Scientist: The target is the human CXXC motif containing zinc binding protein: MGKIALQLKATLENITNLRPVGEDFRWYLKMKCGNCGEISDKWQYIRLMDSVALKGGRGSASMVQKCKLCARENSIEILSSTIKPYNAEDNENFKTIVEFECRGLEPVDFQPQAGFAAEGVESGTAFSDINLQEKDWTDYDEKAQESVGIYEVTHQFVKC

The starting design is an 83-residue minibinder: QSLSEQLDELLAEVAALLAELRAGEEDEDVEAAARRLERLRNSYRRLAGQVESTKATRRDELVVEVIARFGEAAQEELERRRQ

Folding the sequences together gives this model.
Amino acid sequence: MGKIALQLKATLENITNLRPVGEDFRWYLKMKCGNCGEISDKWQYIRLMDSVALKGGRGSASMVQKCKLCARENSIEILSSTIKPYNAEDNENFKTIVEFECRGLEPVDFQPQAGFAAEGVESGTAFSDINLQEKDWTDYDEKAQESVGIYEVTHQFVKC
Amino acid sequence: QSLSEQLDELLAEVAALLAELRAGEEDEDVEAAARRLERLRNSYRRLAGQVESTKATRRDELVVEVIARFGEAAQEELERRRQ
């Protein structure tokens, strides 16, 4: 059982408070079995809203999955209290945006998709339903009369 | 003036026209707004062509798409006012 942090890095243009929104936000991950090292070749997603109780009063998880190779029952939990925004001051640095409690399911890759929100750094203009699938996004802040953007989105995982 | 700067100026101009059209000034000169939009469309076609034919940045490609979205909204608002 151990914690893994997902860290995000992006170049921000006139944007702050980039964050996943809602309990239905889909964290698309590729998973590794901590017992045998089998890595799924398919993207799977987990959500806060899909929490399930673990057997024997051992808390909860966001996904429970039996390894296809070694048959071990594994789980992973989104630690909701660790979800943090990526702000203007984080620009071009890795910052932890979420942590997972891993009980045999270890994330090894992440694909951002839709469901992000952010605001114009000077104006507070709200932008919702930001899709980062292409690792970038651009729009116009009418209040500030300037372009806004998110570019070169990358990630890493860090044991913590 | 760089291509990126020209794109930014065009986007600001199209956004300004859209805001003016949405402000709902019922007695405004609709044909003047239409001529203004047509001039902005000509600039868009030229700049979008430059983005397609050169080593434009990914940002510039994205800005072209934003300009198109705002221009389409402006055209829809203009047509609503002509009824």
């Amino acid at each position: 059982m151990g914690k893994i942090a997902l860290q995000l890095k992006a170049t921000l243009e006139n944007i702050t408070n980039l964050r996943p929104v809602g309990e239905d936000f889909r964290w698309y991950l590729k998973m590794k079995c901590g017992n045998c090292g089998e890595i799924s070749d398919k993207w799977q997603y987990i959500r806060l809203m899909d929490s399930v109780a673990l057997k024997g009063g051992r808390g909860s998880a966001s996904m429970v999955q039996k390894c296809k190779l070694c048959a071990r029952e594994n789980s992973i939990e989104i630690l909701s209290s660790t979800i943090k925004p990526y702000n203007a001051e984080d620009n071009e640095n890795f910052k932890t945006i979420v942590e997972f409690e891993c009980r045999g399911l270890e994330p090894v890759d992440f694909q951002p998709q839709a469901g992000f929100a952010a605001e114009g750094v000077e104006s507070g203009t709200a932008f919702s339903d930001i899709n980062l699938q292409e690792k970038d996004w651009t729009d116009y802040d009418e209040k500030a009369q300037e372009s806004v953007g998110i570019y070169e989105v990358t990630h890493q995982f860090v044991k913590c | 003036q760089s291509l990126s700067e020209q794109l930014d100026e065009l986007l600001a101009e199209v956004a300004a026209l859209l805001a003016e059209l949405r402000a709902g000034e019922e007695d405004e000169d609709v044909e003047a707004a239409a001529r203004r939009l047509e001039r902005l469309r000509n600039s868009y076609r030229r700049l979008a062509g430059q983005v397609e034919s050169t080593k434009a940045t990914r940002r510039d490609e994205l800005v072209v798409e934003v300009i198109a979205r705002f221009g389409e909204a402006a055209q829809e608002e203009l047509e609503r006012r002509r009824q």

Where do they meet?

Colleague: At an acidic, mostly strand-built surface of the target that includes Asp136, Thr138, Asp139, Tyr140 and the loop residue Glu142, along with Glu13 and Tyr151. The binder's helix 3 covers most of it, while helix 1 rests against Tyr140. Every structure and effect on binding here is computed, not measured. Each variant is made from and compared with the best design so far, the reference.

Scientist: What does Arg59→Lys do in helix 3?

Colleague: It scores below the starting design, which remains the reference. Arg59 forms a salt bridge with the target's Glu13 and lies against Tyr151. Lysine keeps the bridge but loses the ring contact, suggesting that arginine's flat end matters as well as its charge. A new bridge from binder Arg22 to target Glu142 does not make up the difference.

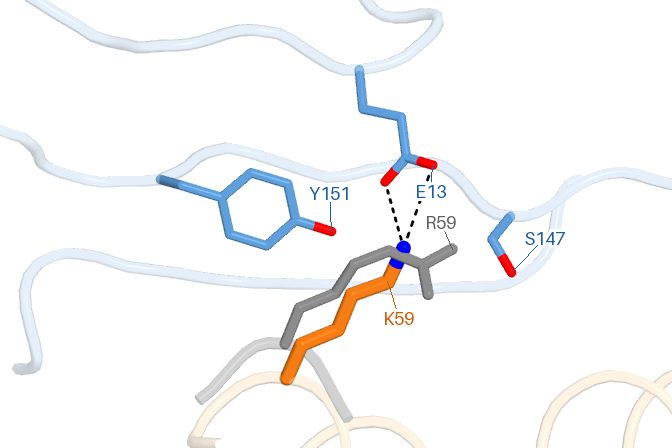
Arg59→Lys near Glu13, Ser147 and Tyr151, with the old side chain gray, the new one orange and target residues blue. The close-ups each come from a single predicted structure, whose polar contacts are dashed; a bond that most other predictions lack is treated as absent in the text.

Scientist: And Ala15→Ile in helix 1?

Colleague: That is predicted to be very harmful. Ala15 sits against the target's Tyr140, and with isoleucine the binder can no longer be placed reliably. Probably a methyl group fits there and a larger, branched side chain does not.

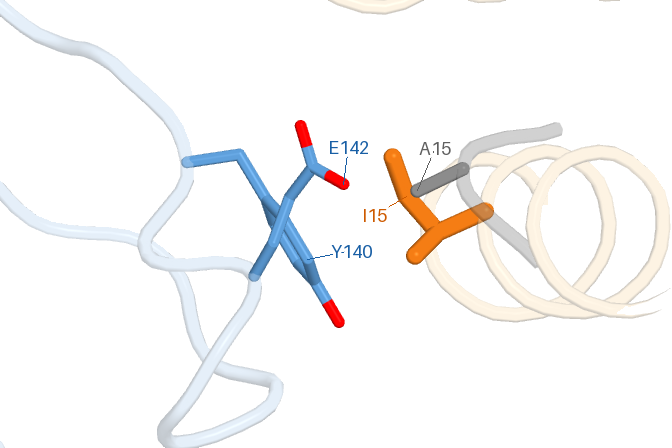
Ala15→Ile beside target Tyr140 and Glu142.

Scientist: What about Phe70→Tyr in helix 3?

Colleague: This variant scores above the reference and replaces it. Both rings pack against the target's Tyr140 and Glu142, but tyrosine also makes a hydrogen bond to Glu142. The likely benefit is a hydroxyl that adds a polar contact without sacrificing aromatic packing.

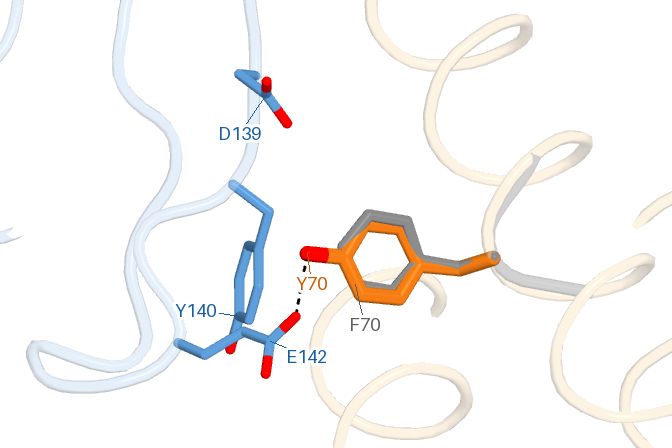
Phe70→Tyr with target Asp139, Tyr140 and Glu142.

Scientist: How does Ala12→Lys/Ala16→Gln/Ile67→Thr/Leu78→Ile fare?

Colleague: The set is predicted to be slightly helpful, and all four changes enter the reference. In helix 1, Ala12 only grazes the target's Tyr140, whereas the longer lysine lies against Gln145, which binder Gln16 now brushes too. Positions 67 and 78 in helix 3 make no lasting target contact before or after. Since the changes come together, none can take the credit.

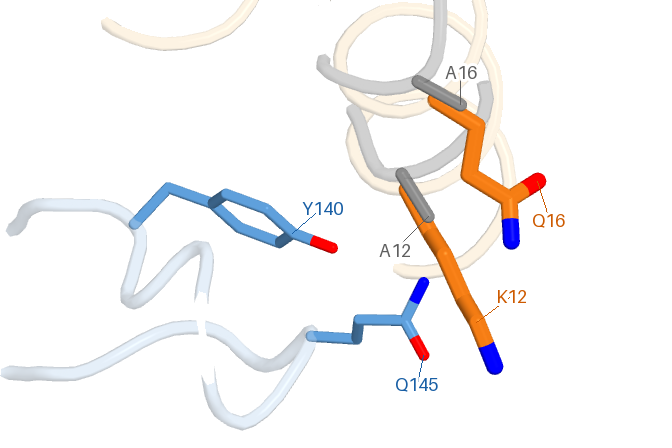
Ala12→Lys/Ala16→Gln near target Tyr140 and Gln145.

Scientist: What happens with Arg69→Ser in helix 3?

Colleague: It scores far below the reference. Arg69 forms a salt bridge with the target's Asp139, which short, neutral serine cannot replace. Binder Tyr70 also loses its hydrogen bond and packing with target Glu142. New contacts from binder Lys12, Ala19 and Leu62 to target Tyr140, Glu142 and Tyr151, respectively, suggest that the interface shifts without this anchor.

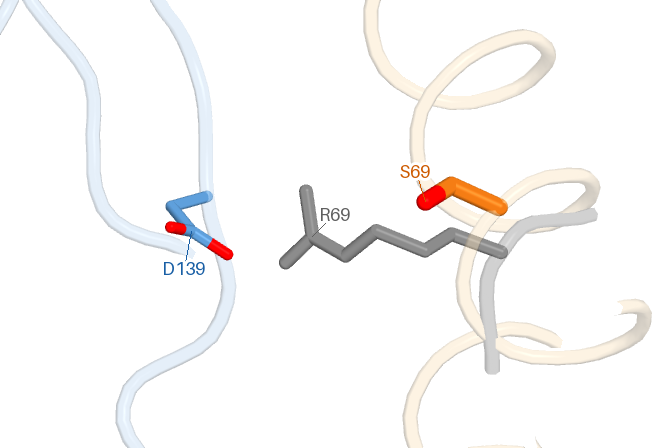
Arg69→Ser and target Asp139.

Scientist: And Arg59→Tyr?

Colleague: The prediction is that it is very harmful. Arginine's contacts with target Glu13 and Tyr151 give way to an uncertain binding arrangement. Tyrosine offers a flat surface without the charge, and lysine the charge without the flat surface, so this position seems to want both.

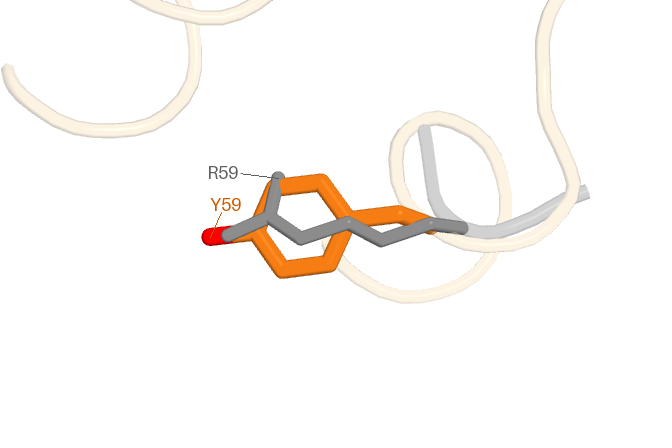
Arg59→Tyr, with the old binder overlaid on the new pose.

Scientist: What about its neighbour, with Arg58→Phe?

Colleague: That scores far below the reference. Arg58 packs against the target's Asp136 and forms a salt bridge with it. Phenylalanine supplies bulk but cannot pair with a carboxylate, which may be why no dependable complex emerges.

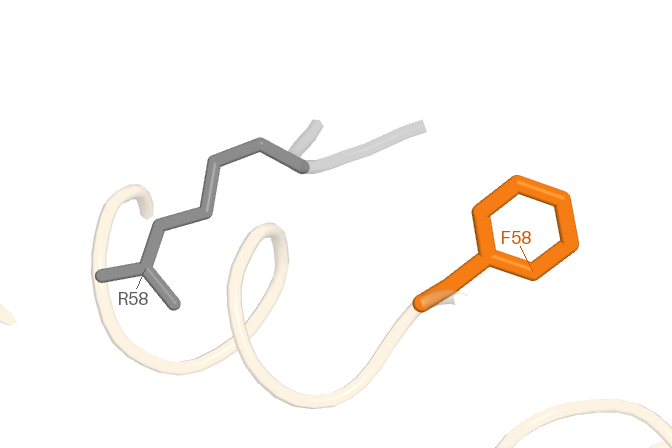
Arg58→Phe, with the earlier binder superimposed on the new pose.

Scientist: And Arg58→Glu?

Colleague: It too is predicted to be very harmful, and the binder's placement is again unresolved. Glutamate would put a negative charge beside the target's Asp136. Repulsion may contribute, but neutral phenylalanine also fares badly, so losing the salt bridge is the simpler shared explanation.

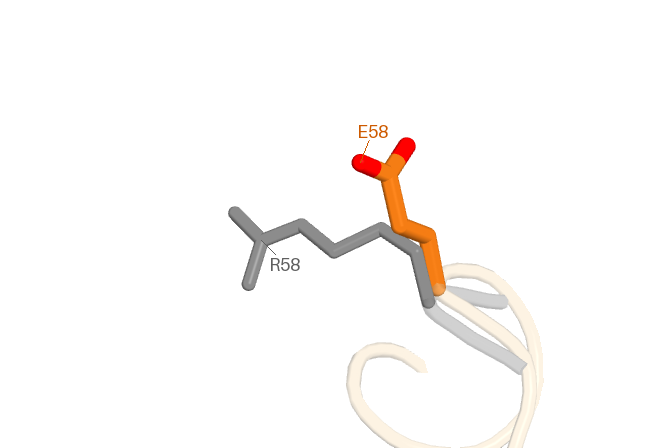
Arg58→Glu, with the old binder aligned to the new pose.

Scientist: What does Asn42→Glu do in helix 2?

Colleague: It scores above the reference and is carried forward. Neither residue has a persistent contact with the target, so the contacts do not explain the gain. Glutamate generally suits a helix better than asparagine, making an effect on the binder's own fold possible.

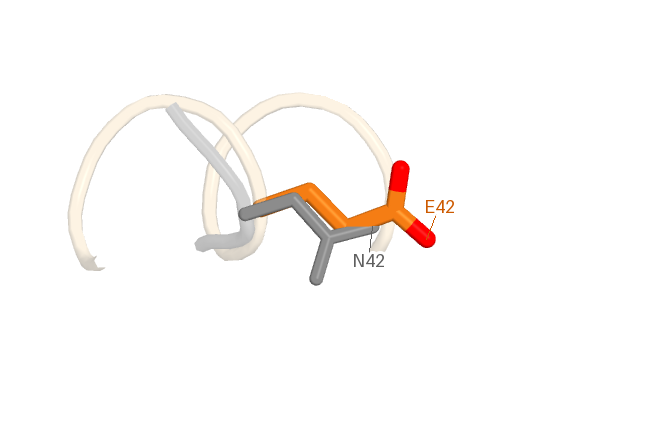
Asn42→Glu on the binder.

Scientist: How about Arg22→Asn in helix 1?

Colleague: It is predicted to be harmless but no improvement, so arginine stays. Arg22 only brushes the target's Glu142 in the reference, and asparagine gives that up. Being near an acidic residue apparently does not suffice to make an arginine important.

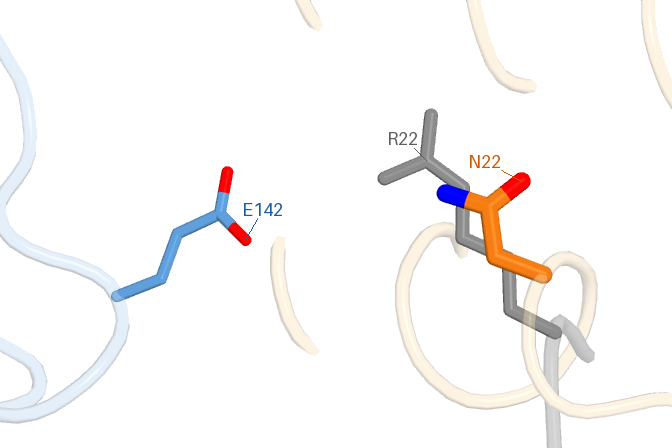
Arg22→Asn near target Glu142.

Scientist: What comes of Tyr70→Lys?

Colleague: This variant scores far below the reference. Tyrosine's packing against target Tyr140 and Glu142 and its hydrogen bond give way to a complex too uncertain to interpret. Lysine could in principle pair with glutamate, but phenylalanine and tyrosine both support a defined interface, which points to the ring as the important feature.

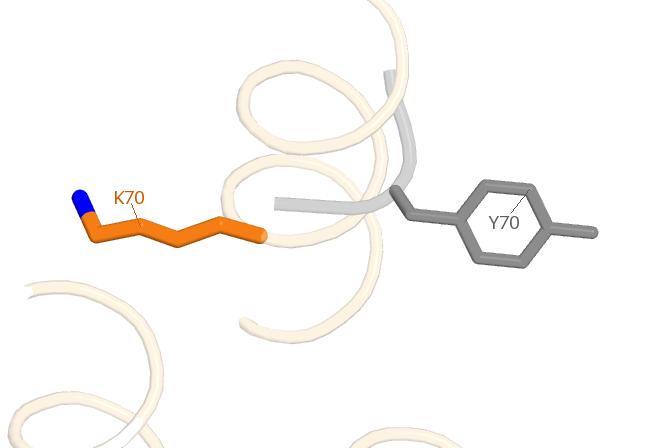
Tyr70→Lys, with the previous binder laid over the new pose.

Scientist: And Leu62→Ala in helix 3?

Colleague: It scores about level with the reference, which keeps leucine. Leu62 touches the target's Asp136 and Thr138, while alanine reaches only Thr138. Binder Val66 also loses its packing against target Thr138 and Asp139, and binder Arg59 gains a hydrogen bond to target Tyr151. Leucine's bulk seems dispensable, perhaps because nearby contacts adjust.

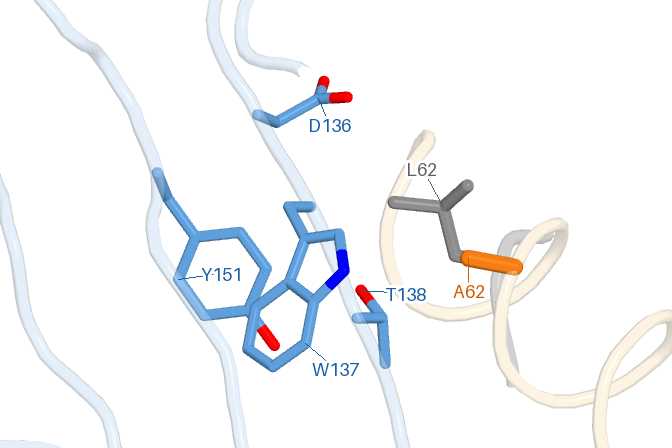
Leu62→Ala with target Asp136, Trp137, Thr138 and Tyr151.

Scientist: What about Val66→Ile, a turn further along?

Colleague: That is predicted to be harmful, so valine stays. Both side chains lie against the target's Thr138 and Asp139, and binder Arg59 even gains a hydrogen bond to target Ser147. Those contacts leave the drop unexplained, though the extra carbon may fit less comfortably against the strand.

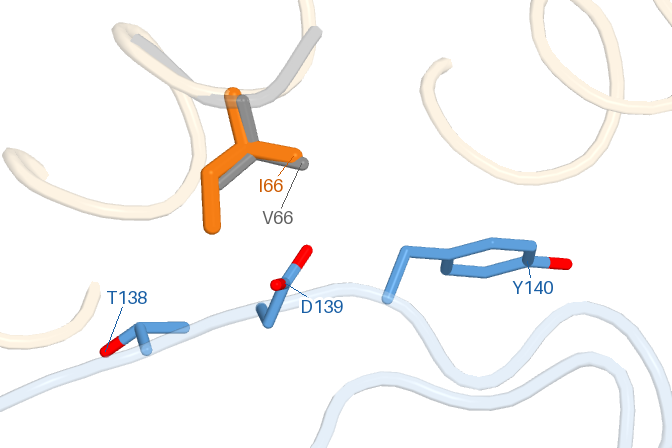
Val66→Ile beside target Thr138, Asp139 and Tyr140.

Scientist: What does the reversal Lys12→Ala do?

Colleague: It comes out as harmless in the prediction, and the reference keeps lysine. Packing against the target's Gln145 is exchanged for packing against Tyr140. Either seems to serve, so the earlier slight gain cannot be assigned to Lys12 alone.

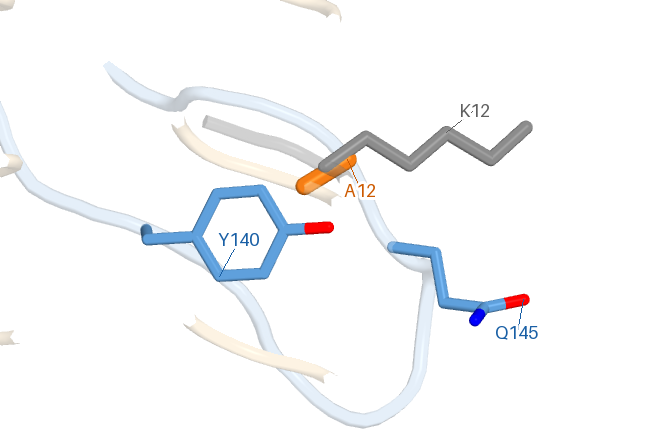
Lys12→Ala near target Tyr140 and Gln145.

Scientist: And Gln16→Ala/Asp60→Gln/Glu61→Arg/Ile78→Leu?

Colleague: Together they score about the same as the reference and are not adopted. Position 16 in helix 1 and the others in helix 3 hold no stable target contact in either design. Binder Arg59 gains a hydrogen bond to target Tyr151, while binder Arg58 and Leu62 lose packing against target Asp136, as does binder Val66 against target Thr138. The salt bridges survive, which may explain the tolerance.

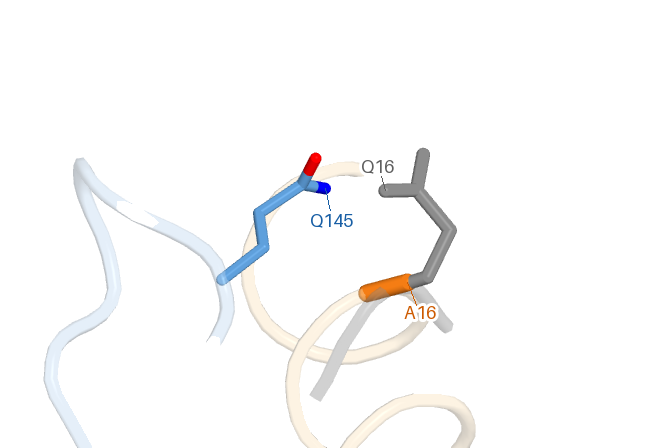
Gln16→Ala near target Gln145.

Scientist: Which design is best overall?

Colleague: The one carrying Ala12→Lys/Ala16→Gln/Asn42→Glu/Ile67→Thr/Phe70→Tyr/Leu78→Ile. It scores far above the start and has a confidently predicted interface: QSLSEQLDELLKEVAQLLAELRAGEEDEDVEAAARRLERLRESYRRLAGQVESTKATRRDELVVEVTARYGEAAQEEIERRRQ

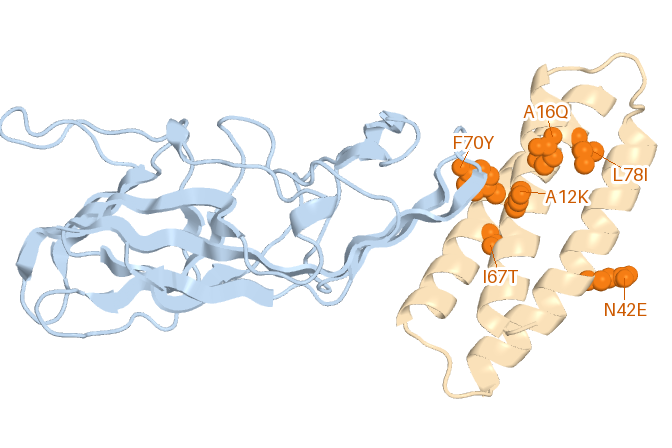
The final complex, with the target pale blue, the binder pale orange and side chains that differ from the start as orange spheres.

Scientist: So what does this target want from a binder?

Colleague: The predictions favor a helix that presents arginines to the target's acidic groups: Arg58 to Asp136, Arg69 to Asp139, and Arg59 to Glu13, with added packing against Tyr151. At binder position 70 they favor an aromatic ring against target Tyr140 and Glu142, preferably tyrosine for its hydrogen bond. Compact side chains suit the binder's close packing sites, with Ala15 joining Leu11 against target Tyr140, and Val66 lying over target Thr138 and Asp139. Away from the interface, binder Glu42 is favored for reasons that remain uncertain.

Binder positions 12, 22 and 62 tolerate the smaller residues tried. What the predictions discourage is adding bulk at 15 or 66, removing the ring at 70, or replacing the bridging arginines, even with lysine at 59.